# Changing a minibinder against a DUF4347 domain-containing protein

The target was a DUF4347 domain-containing protein from an unclassified Microcoleus.

Target sequence: MENLVSIVFIDSTIEDKESLIAGVVAGTEVVILNSNLDGVKQITYFLADRAGISHIHIVSHGTPGSLQLGSASLNLTNLDNYTHELQQWGSALTNEGNIFLYGCAVAAGERGADFVNQLSQLTGAVIAASINPTGNAEKGGNWELEYTTGNANTYLAFEPAVLAAYSFIFSETNETGLPH

Starting binder: QEEEEEIEEELAEFIENDPEFKEAKKIYKKAFEKRGATEEEFEAFIERQQRQQLAYMMDEAEEERKREEEQ

Predicted starting complex, target first:
């Protein structure tokens, strides 16, 4: 078994973070993002002096071509503004490092695939991401990261029992906090 | 120089009193206790989180100051 270093970044708007964090795979580092600060920059500052990371997991709400990260919505229209930050994420990873995006449907459709492909190019990482709702099966979700930009073995950051018991999905939230 | 130190102290205090940071700290503590981590490991982790957030906020404050000087 190779020496794998994994970090999970969880957006503060994710429901029931406590259950997910309690069930993170042993040895995995967890960081909760602050909702009032730019999440892309927060990840970048956390990674600033890191190297040799095998897997970065990003647990956030998503829509096709967009991820909610703290106060920022990372999408096709602003990816180029984060070139420096995203290159720094790549510097923290091993040459074979992967990024896993848990956001619902983030890779869905042409827009979603374009977003994930460009993110992969900017970070230099192979990315696995969801094309369907992510999360609780009774709400229409699953825990498959169906889209990949290359060859990667998907490793989820949470124990299977925790995933099975998780009650929510990572779709965008409406103003009332109910799934739309 | 003196202004930067005052800003740093204000931001450090803001971080410590931020309700989101306090909530996150409670969640982290439960997770560290569950895996049998020492108090020292937990406190070191929290200190790192605070330093990273402070560094970010200090950089944002510096960028804002530069923009004001350009006006």
């Amino acid at each position: 078994m190779e020496n794998l270093v994994s970090i999970v970044f969880i957006d503060s708007t994710i429901e029931d973070k406590e259950s997910l964090i309690a069930g993170v795979v042993a040895g995995t580092e967890v960081v909760i993002l602050n909702s009032n600060l730019d999440g892309v920059k927060q990840i970048t500052y956390f990674l600033a002096d890191r190297a040799g990371i095998s897997h970065i997991h990003i647990v956030s709400h998503g829509t096709p071509g967009s991820l909610q990260l703290g106060s920022a919505s990372l999408n096709l229209t602003n990816l180029d503004n984060y070139t420096h930050e995203l290159q720094q994420w790549g510097s923290a990873l091993t040459n074979e490092g992967n990024i896993f995006l848990y956001g619902c449907a983030v890779a869905a459709g042409e827009r979603g695939a374009d977003f994930v492909n460009q993110l992969s190019q900017l970070t230099g990482a192979v990315i696995a991401a969801s094309i369907n709702p992510t999360g609780n099966a009774e709400k229409g979700g699953n825990w498959e990261l169906e889209y990949t930009t290359g060859n990667a073995n998907t490793y989820l950051a949470f124990e299977p029992a925790v995933l099975a018991a998780y009650s929510f999905i990572f779709s965008e939230t409406n103003e009332t906090g109910l799934p739309h | 120089q003196e202004e930067e130190e005052e800003i740093e102290e204000e931001l450090a205090e803001f971080i410590e009193n931020d309700p989101e940071f306090k909530e996150a700290k409670k969640i982290y503590k439960k997770a560290f206790e569950k895996r049998g981590a020492t108090e020292e490991e937990f406190e070191a982790f929290i200190e790192r989180q605070q330093r990273q957030q402070l560094a970010y906020m200090m950089d944002e404050a510096e960028e804002e100051r530069k923009r004001e000087e350009e006006q």

All structures and binding effects described here were predicted by computation, not measured in a laboratory.

## Arg48Ala, Gln53Leu and Ala55Gly

With these changes in binder helix 3, the predicted result was a loss of binding, so the starting design remained the reference, the best design so far. Ala48 gave up arginine's salt bridge to target Glu29 and its contact with Phe46. Leu53 only grazed target Leu37 and Gln42, while Gly55 traded packing against Tyr45 for a backbone hydrogen bond. This mutant could not separate their effects.

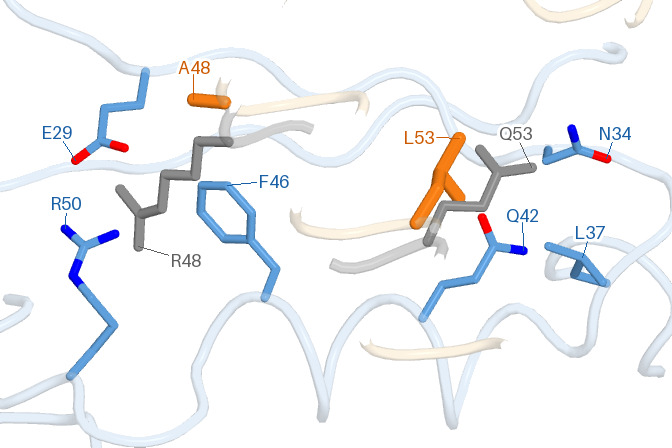
Arg48Ala and Gln53Leu near target Glu29, Leu37 and Phe46, with old side chains gray, new ones orange and target residues blue. In every panel, a dashed line is a polar contact in that particular model; the text follows the consensus of the predictions, so the two can differ.

## Ala31Leu, Gln52Ser and Glu69Ala

Under these changes, modelled binding was better, and the mutant became the reference. In helix 2, Ala31 had scarcely reached target Ile21; leucine settled against both Ile21 and Val30, plausibly burying more hydrophobic surface. Ser52 replaced packing against target Phe46 with a hydrogen bond to its backbone, and position 69 made no lasting contact. The binder's Arg35 also gained hydrogen bonds to the target backbone at Val25 and Thr28.

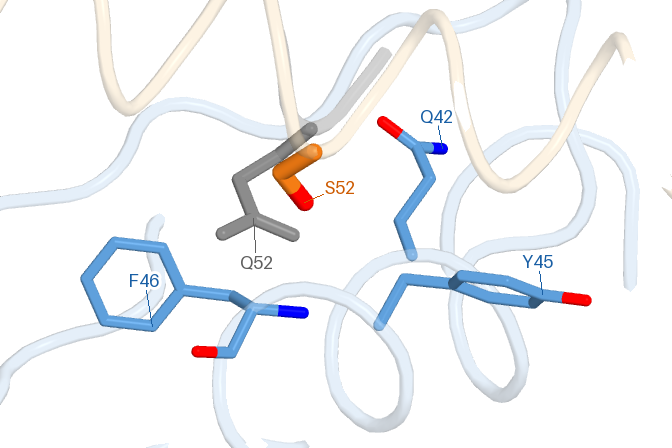
Gln52Ser beside target Gln42, Tyr45 and Phe46.

## Ile27Asp, Lys34Phe and Arg35Phe

Against the reference, this helix 2 mutant likely lost on predicted binding. Ile27 had nestled among target Lys17, Glu18, Ile21 and Ile32. Aspartate abandoned that packing and put a negative charge near Glu18, probably a poor exchange. Neither phenylalanine could keep its predecessor's hydrogen bonds to the target backbone, although Phe35 rested against Val24 and Ala26.

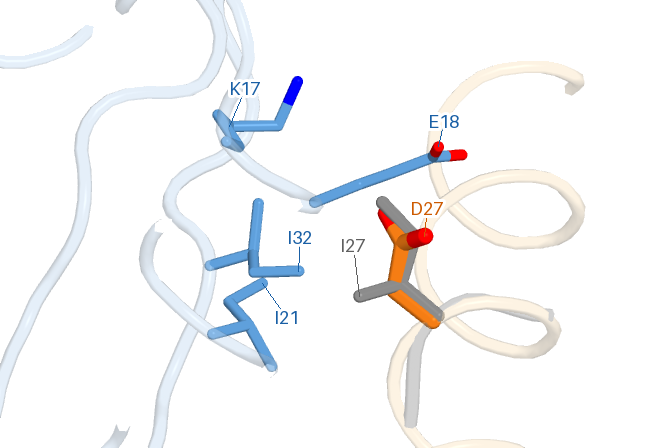
Ile27Asp among target Lys17, Glu18, Ile21 and Ile32.

## Leu31Ile, Arg35Lys and Phe45Tyr

These changes produced essentially no shift in computed binding, and the reference stayed. Ile31 kept leucine's hydrophobic partners. Lys35 lost arginine's hydrogen bonds, whereas the binder's new Tyr45, in helix 3, formed hydrogen bonds to target Glu29 and the Val30 backbone. Gain and loss may have cancelled, or neither mattered much.

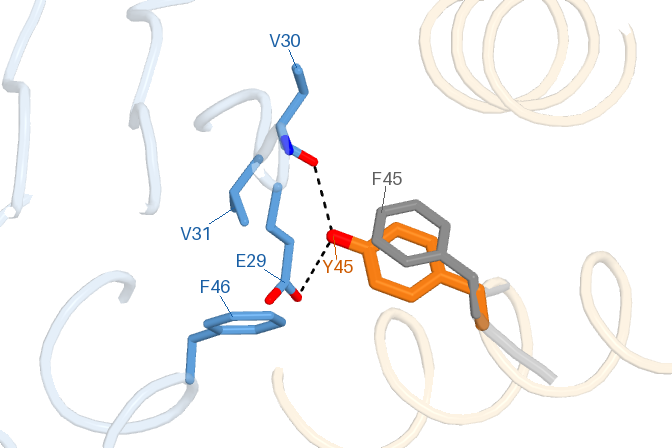
Phe45Tyr beside target Glu29, Val30 and Phe46.

## Tyr28Phe, Lys34His and Tyr56His

Predicted binding was worse under this set, which was dropped. Without a hydroxyl, Phe28 lost the hydrogen bond to the backbone of target Ile32, in a strand. His34 no longer reached the target's Ala22 backbone. His56 stayed against target Leu37, Lys41, Gln42 and Tyr45 but lost tyrosine's bond to the Asp38 backbone. Each change removed a hydrogen bond, so any could have contributed.

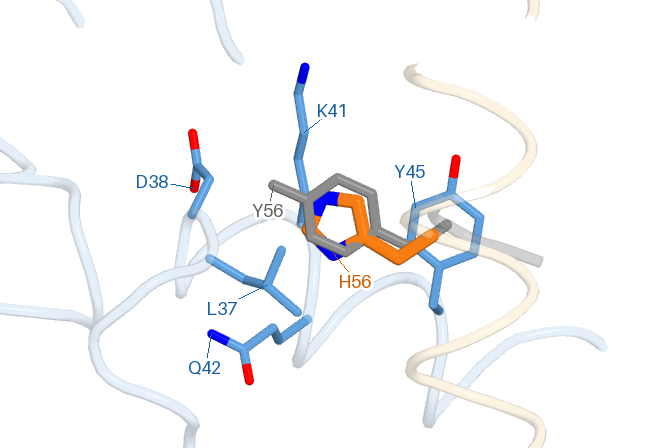
Tyr56His among target Leu37, Asp38, Lys41, Gln42 and Tyr45.

## Glu20Gln, Gln49Val and Gln53Leu

This mutant likely beat the reference on predicted binding, and replaced it. Gln20, in helix 2, retained glutamate's hydrogen bonds to target Ser35 and added one to Ser12. An amide can donate as well as accept, which may suit these polar loops. Val49 and Leu53 touched the target more lightly than the glutamines had, so their contacts explained little. Nearby, the binder's Ser52 now leaned on target Tyr45 and Phe46 instead of bonding to the backbone.

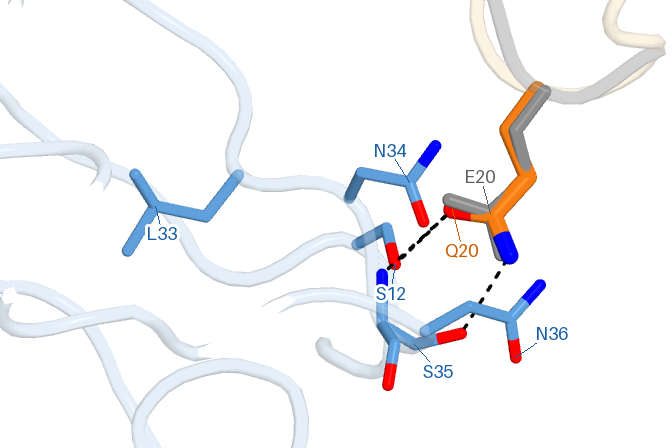
Glu20Gln near target Ser12, Asn34 and Ser35.

## Ala24Ser, Lys26Arg and Phe45His

Introducing these changes made no real difference to expected binding, and they were not kept. Ser24 lay against target Ile32 as alanine had, and position 26 stayed off the interface. His45 exchanged contact with target Phe46 for contact with Glu29 and a hydrogen bond to the Val30 backbone. Like tyrosine earlier, a polar ring here brought no evident benefit.

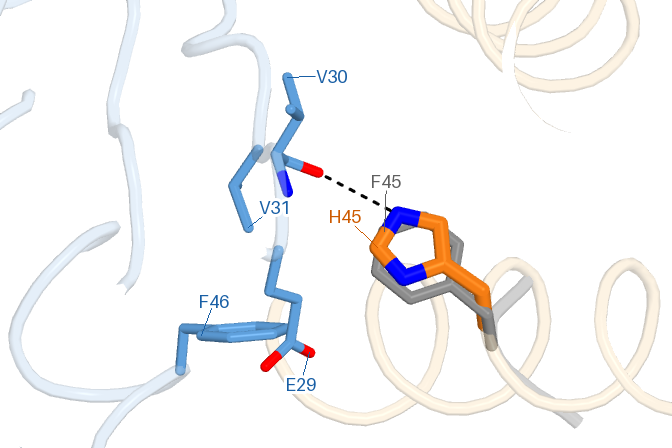
Phe45His beside target Glu29, Val30 and Phe46.

## Ile27Leu, Glu33Arg and Ala55Gly

Under this combination, modelled binding was about the same, leaving the reference in place. Leu27 preserved packing against target Glu18, Ile21 and Ile32 and also reached Lys17, suggesting that hydrophobic character mattered more than exact shape. Position 33 had no steady partner. Gly55 only brushed target Tyr45, apparently at little cost.

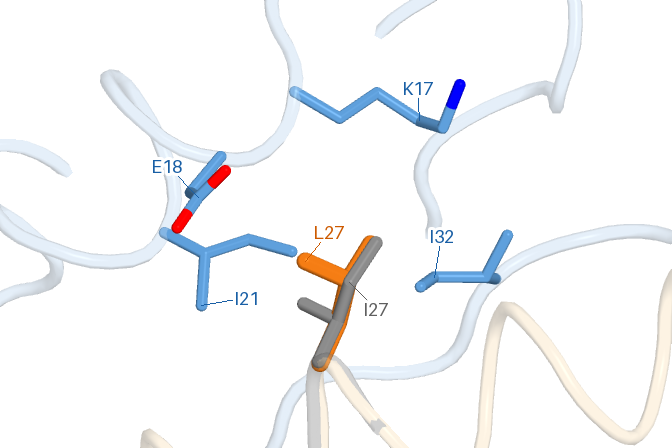
Ile27Leu among target Lys17, Glu18, Ile21 and Ile32.

## Ala55Trp, Tyr56Ile and Asp59Ala

This helix 3 mutant likely fell behind the reference in predicted binding. Trp55 touched target Tyr45, as alanine already had. Ile56 lost both that ring and the Asp38 backbone bond, and Ala59 gave up aspartate's hydrogen bond to Tyr45. The salt bridges from binder Arg48 and Glu60 to target Glu29 and Lys41 also vanished, hinting that the helix sat less snugly.

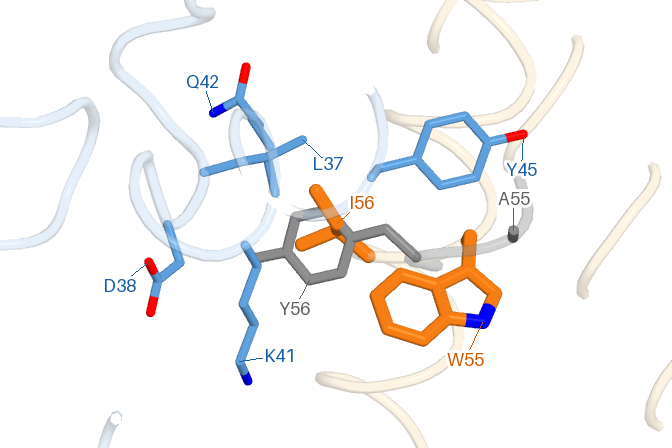
Tyr56Ile and Ala55Trp near target Leu37, Lys41 and Tyr45.

## Glu10Arg, Glu13Ala and Glu47Ala

With these changes, computed binding came out essentially unchanged, and the reference stood. Positions 10 and 13 in helix 1 and position 47 in helix 3 had no steady target contact before or after. Charge away from the interface seemed to matter little.

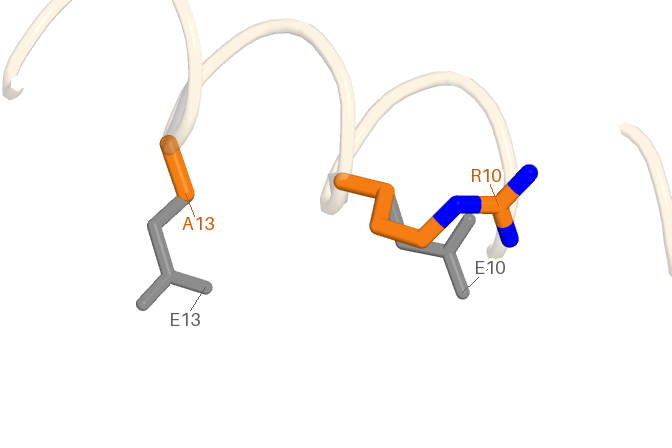
Glu10Arg and Glu13Ala, with no target residue close enough to draw.

## Asp18Thr, Lys34Asn and Glu60Thr

Binding was predicted to be worse under these changes, so none was kept. The binder's loop residue Asp18 had hydrogen-bonded to target Asn34, its Lys34 to the Ala22 backbone, and its Glu60 had paired with Lys41. The neutral replacements kept none of these links. The salt bridge between binder Lys30 and target Glu18 disappeared too.

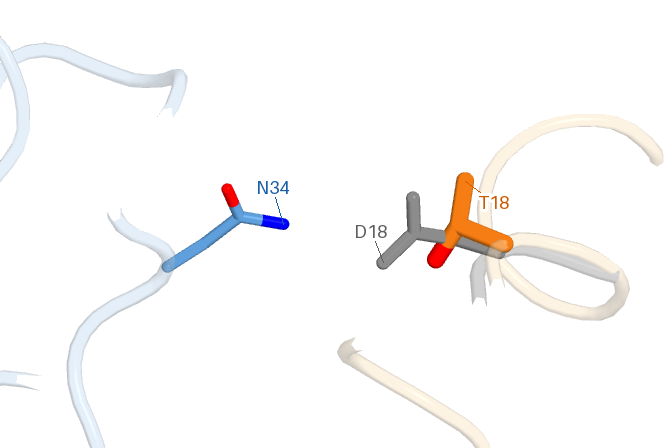
Asp18Thr beside target Asn34.

## Lys30Tyr, Ser52Glu and Tyr56Glu

Against the reference, this mutant likely lost by a wide margin in modelled binding. Tyr30 lay against target Ile21 and Ala22 but forfeited the Glu18 salt bridge. Glu52 kept serine's aromatic neighbours, and Glu56 retained most of tyrosine's contacts, including the Asp38 backbone bond. However, carboxylates pressed against target Phe46 and Leu37 may have paid heavily for shedding water, and Glu56 also lay beside the acidic Asp38.

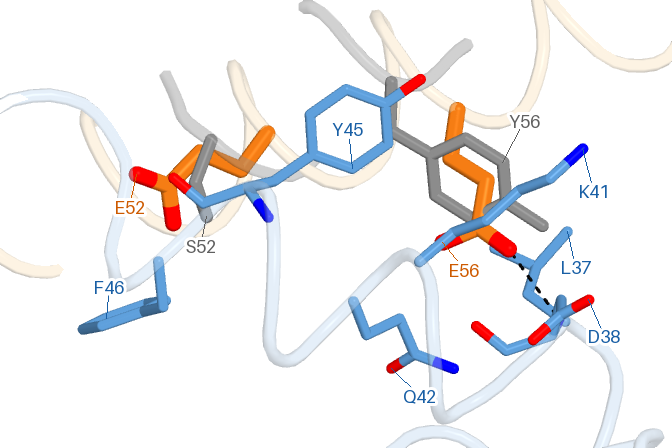
Tyr56Glu and Ser52Glu near target Leu37, Asp38, Tyr45 and Phe46.

## Ala24Trp, Arg35Ser and Ser52Val

The predicted result of these changes was weaker binding, and they were discarded. Trp24 spread beyond target Ile32 to Ser12, Leu33 and Asn34, while the binder's Gln20 lost its bond to Ser12, perhaps through crowding. Ser35 dropped arginine's backbone bonds, and Val52 kept serine's partners. A broader contact did not guarantee a better design.

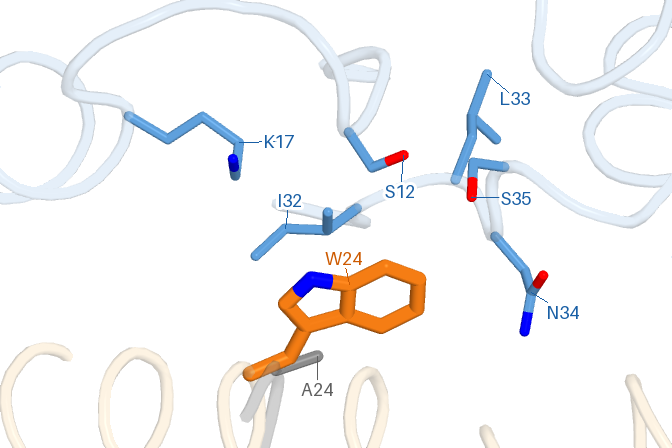
Ala24Trp near target Ser12, Ile32, Leu33 and Asn34.

## Arg35Phe, Phe45Val and Val49Met

Under this set, computed binding was worse, and the reference held. Phe35 again replaced hydrogen bonds with packing against target Val24 and Ala26. Val45 lost touch with target Phe46, and Met49 merely skimmed Val30, Val31 and Phe46. Since tyrosine and histidine had been tolerated at binder position 45, removing the ring may have contributed.

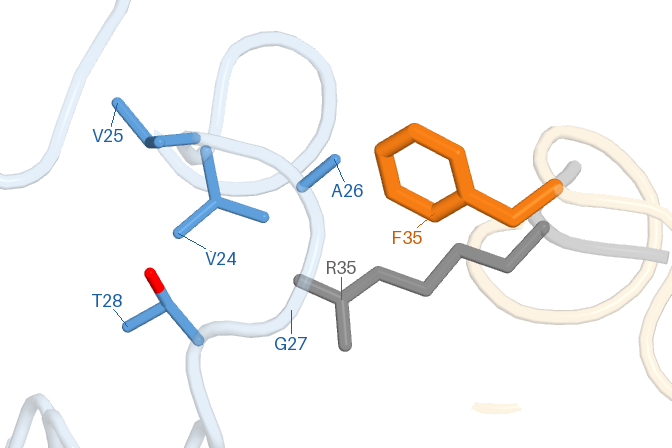
Arg35Phe beside the target loop from Val24 to Thr28.

## Arg35Asn, Arg48Ala and Glu68Arg

This mutant likely tied with the reference on predicted binding and was not adopted. Asn35 lost the bonds to target Val25 and Thr28, Ala48 lost the Glu29 salt bridge and Phe46 contact, and position 68 remained out of reach. Neither original arginine therefore looked essential. For Arg48, repulsion from target Arg50 may have offset the salt bridge.

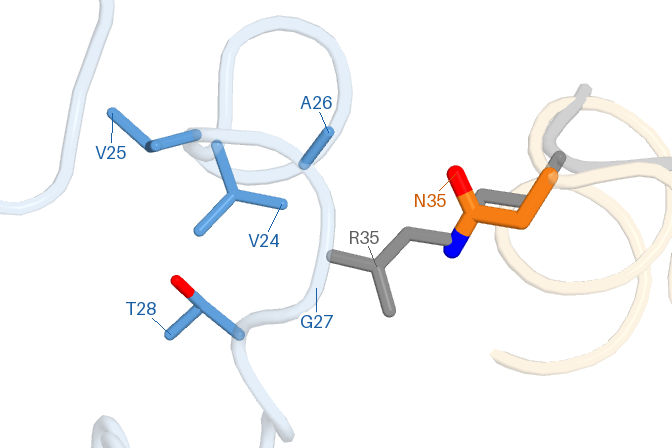
Arg35Asn beside the target loop from Val24 to Thr28.

## Gln20Arg, Lys30Arg and Arg48Tyr

Here the predicted result was a large loss of binding, and the mutant was rejected. Arg20 kept a hydrogen bond to target Ser35 and touched Asn36, but lost Ser12, Asn34 and the Ser35 backbone. Arg30, though still positive, did not pair with target Glu18, and Tyr48 found no steady partner. Because losing Arg48's contacts had been tolerated before, positions 20 and 30 were the likelier causes.

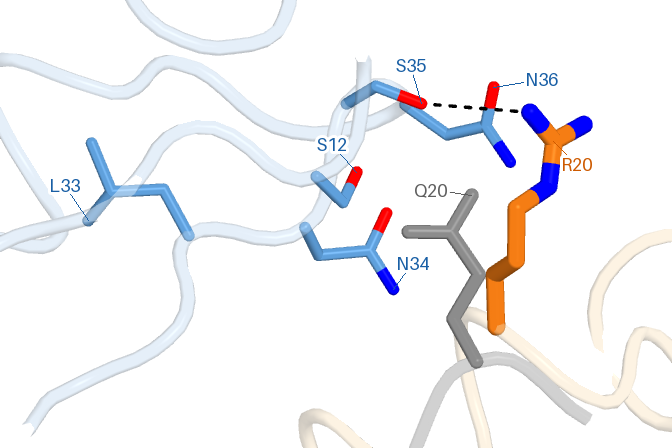
Gln20Arg near target Ser12, Asn34, Ser35 and Asn36.

## The final design and what the target favors

The best design carried Glu20Gln, Ala31Leu, Gln49Val, Gln52Ser, Gln53Leu and Glu69Ala, and was predicted to bind far better than the start.

Final binder: QEEEEEIEEELAEFIENDPQFKEAKKIYKKLFEKRGATEEEFEAFIERVQRSLLAYMMDEAEEERKREAEQ

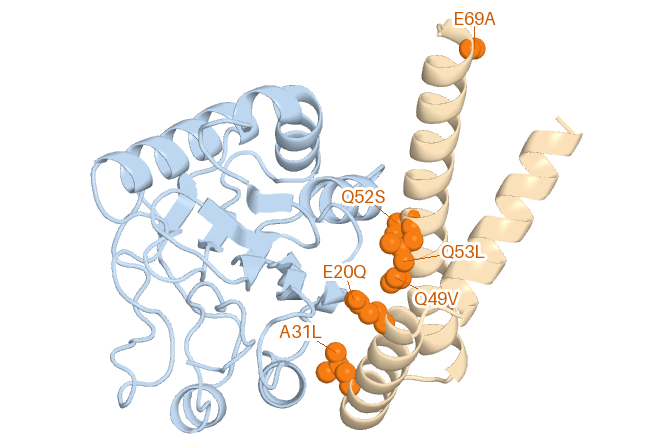
The final complex, with the target pale blue, the binder pale orange and side chains differing from the start as orange spheres.

Binder helices 2 and 3 carried the interface. Because changes always came in groups, preferences at single positions remain inferences.

Along helix 2, the predictions favored aliphatic residues at 27 and 31 against target Ile21, Val30 and Ile32, a small residue at 24, and Tyr28 bonding to the Ile32 backbone. Around this core they favored Gln20 for target Ser12 and Ser35, Lys30 for Glu18, Lys34 for the Ala22 backbone, and the preceding loop's Asp18 for Asn34.

Along helix 3, they favored Tyr56 between target Leu37 and Tyr45, Asp59 bonding to Tyr45, Glu60 opposite Lys41, a ring at binder position 45 and serine at 52. The binder's Arg35 and Arg48 appeared replaceable.

The predictions argued against acidic side chains at 27, 52 and 56, bulk at 24, arginine at 20 or 30, and stripping away several polar links at once.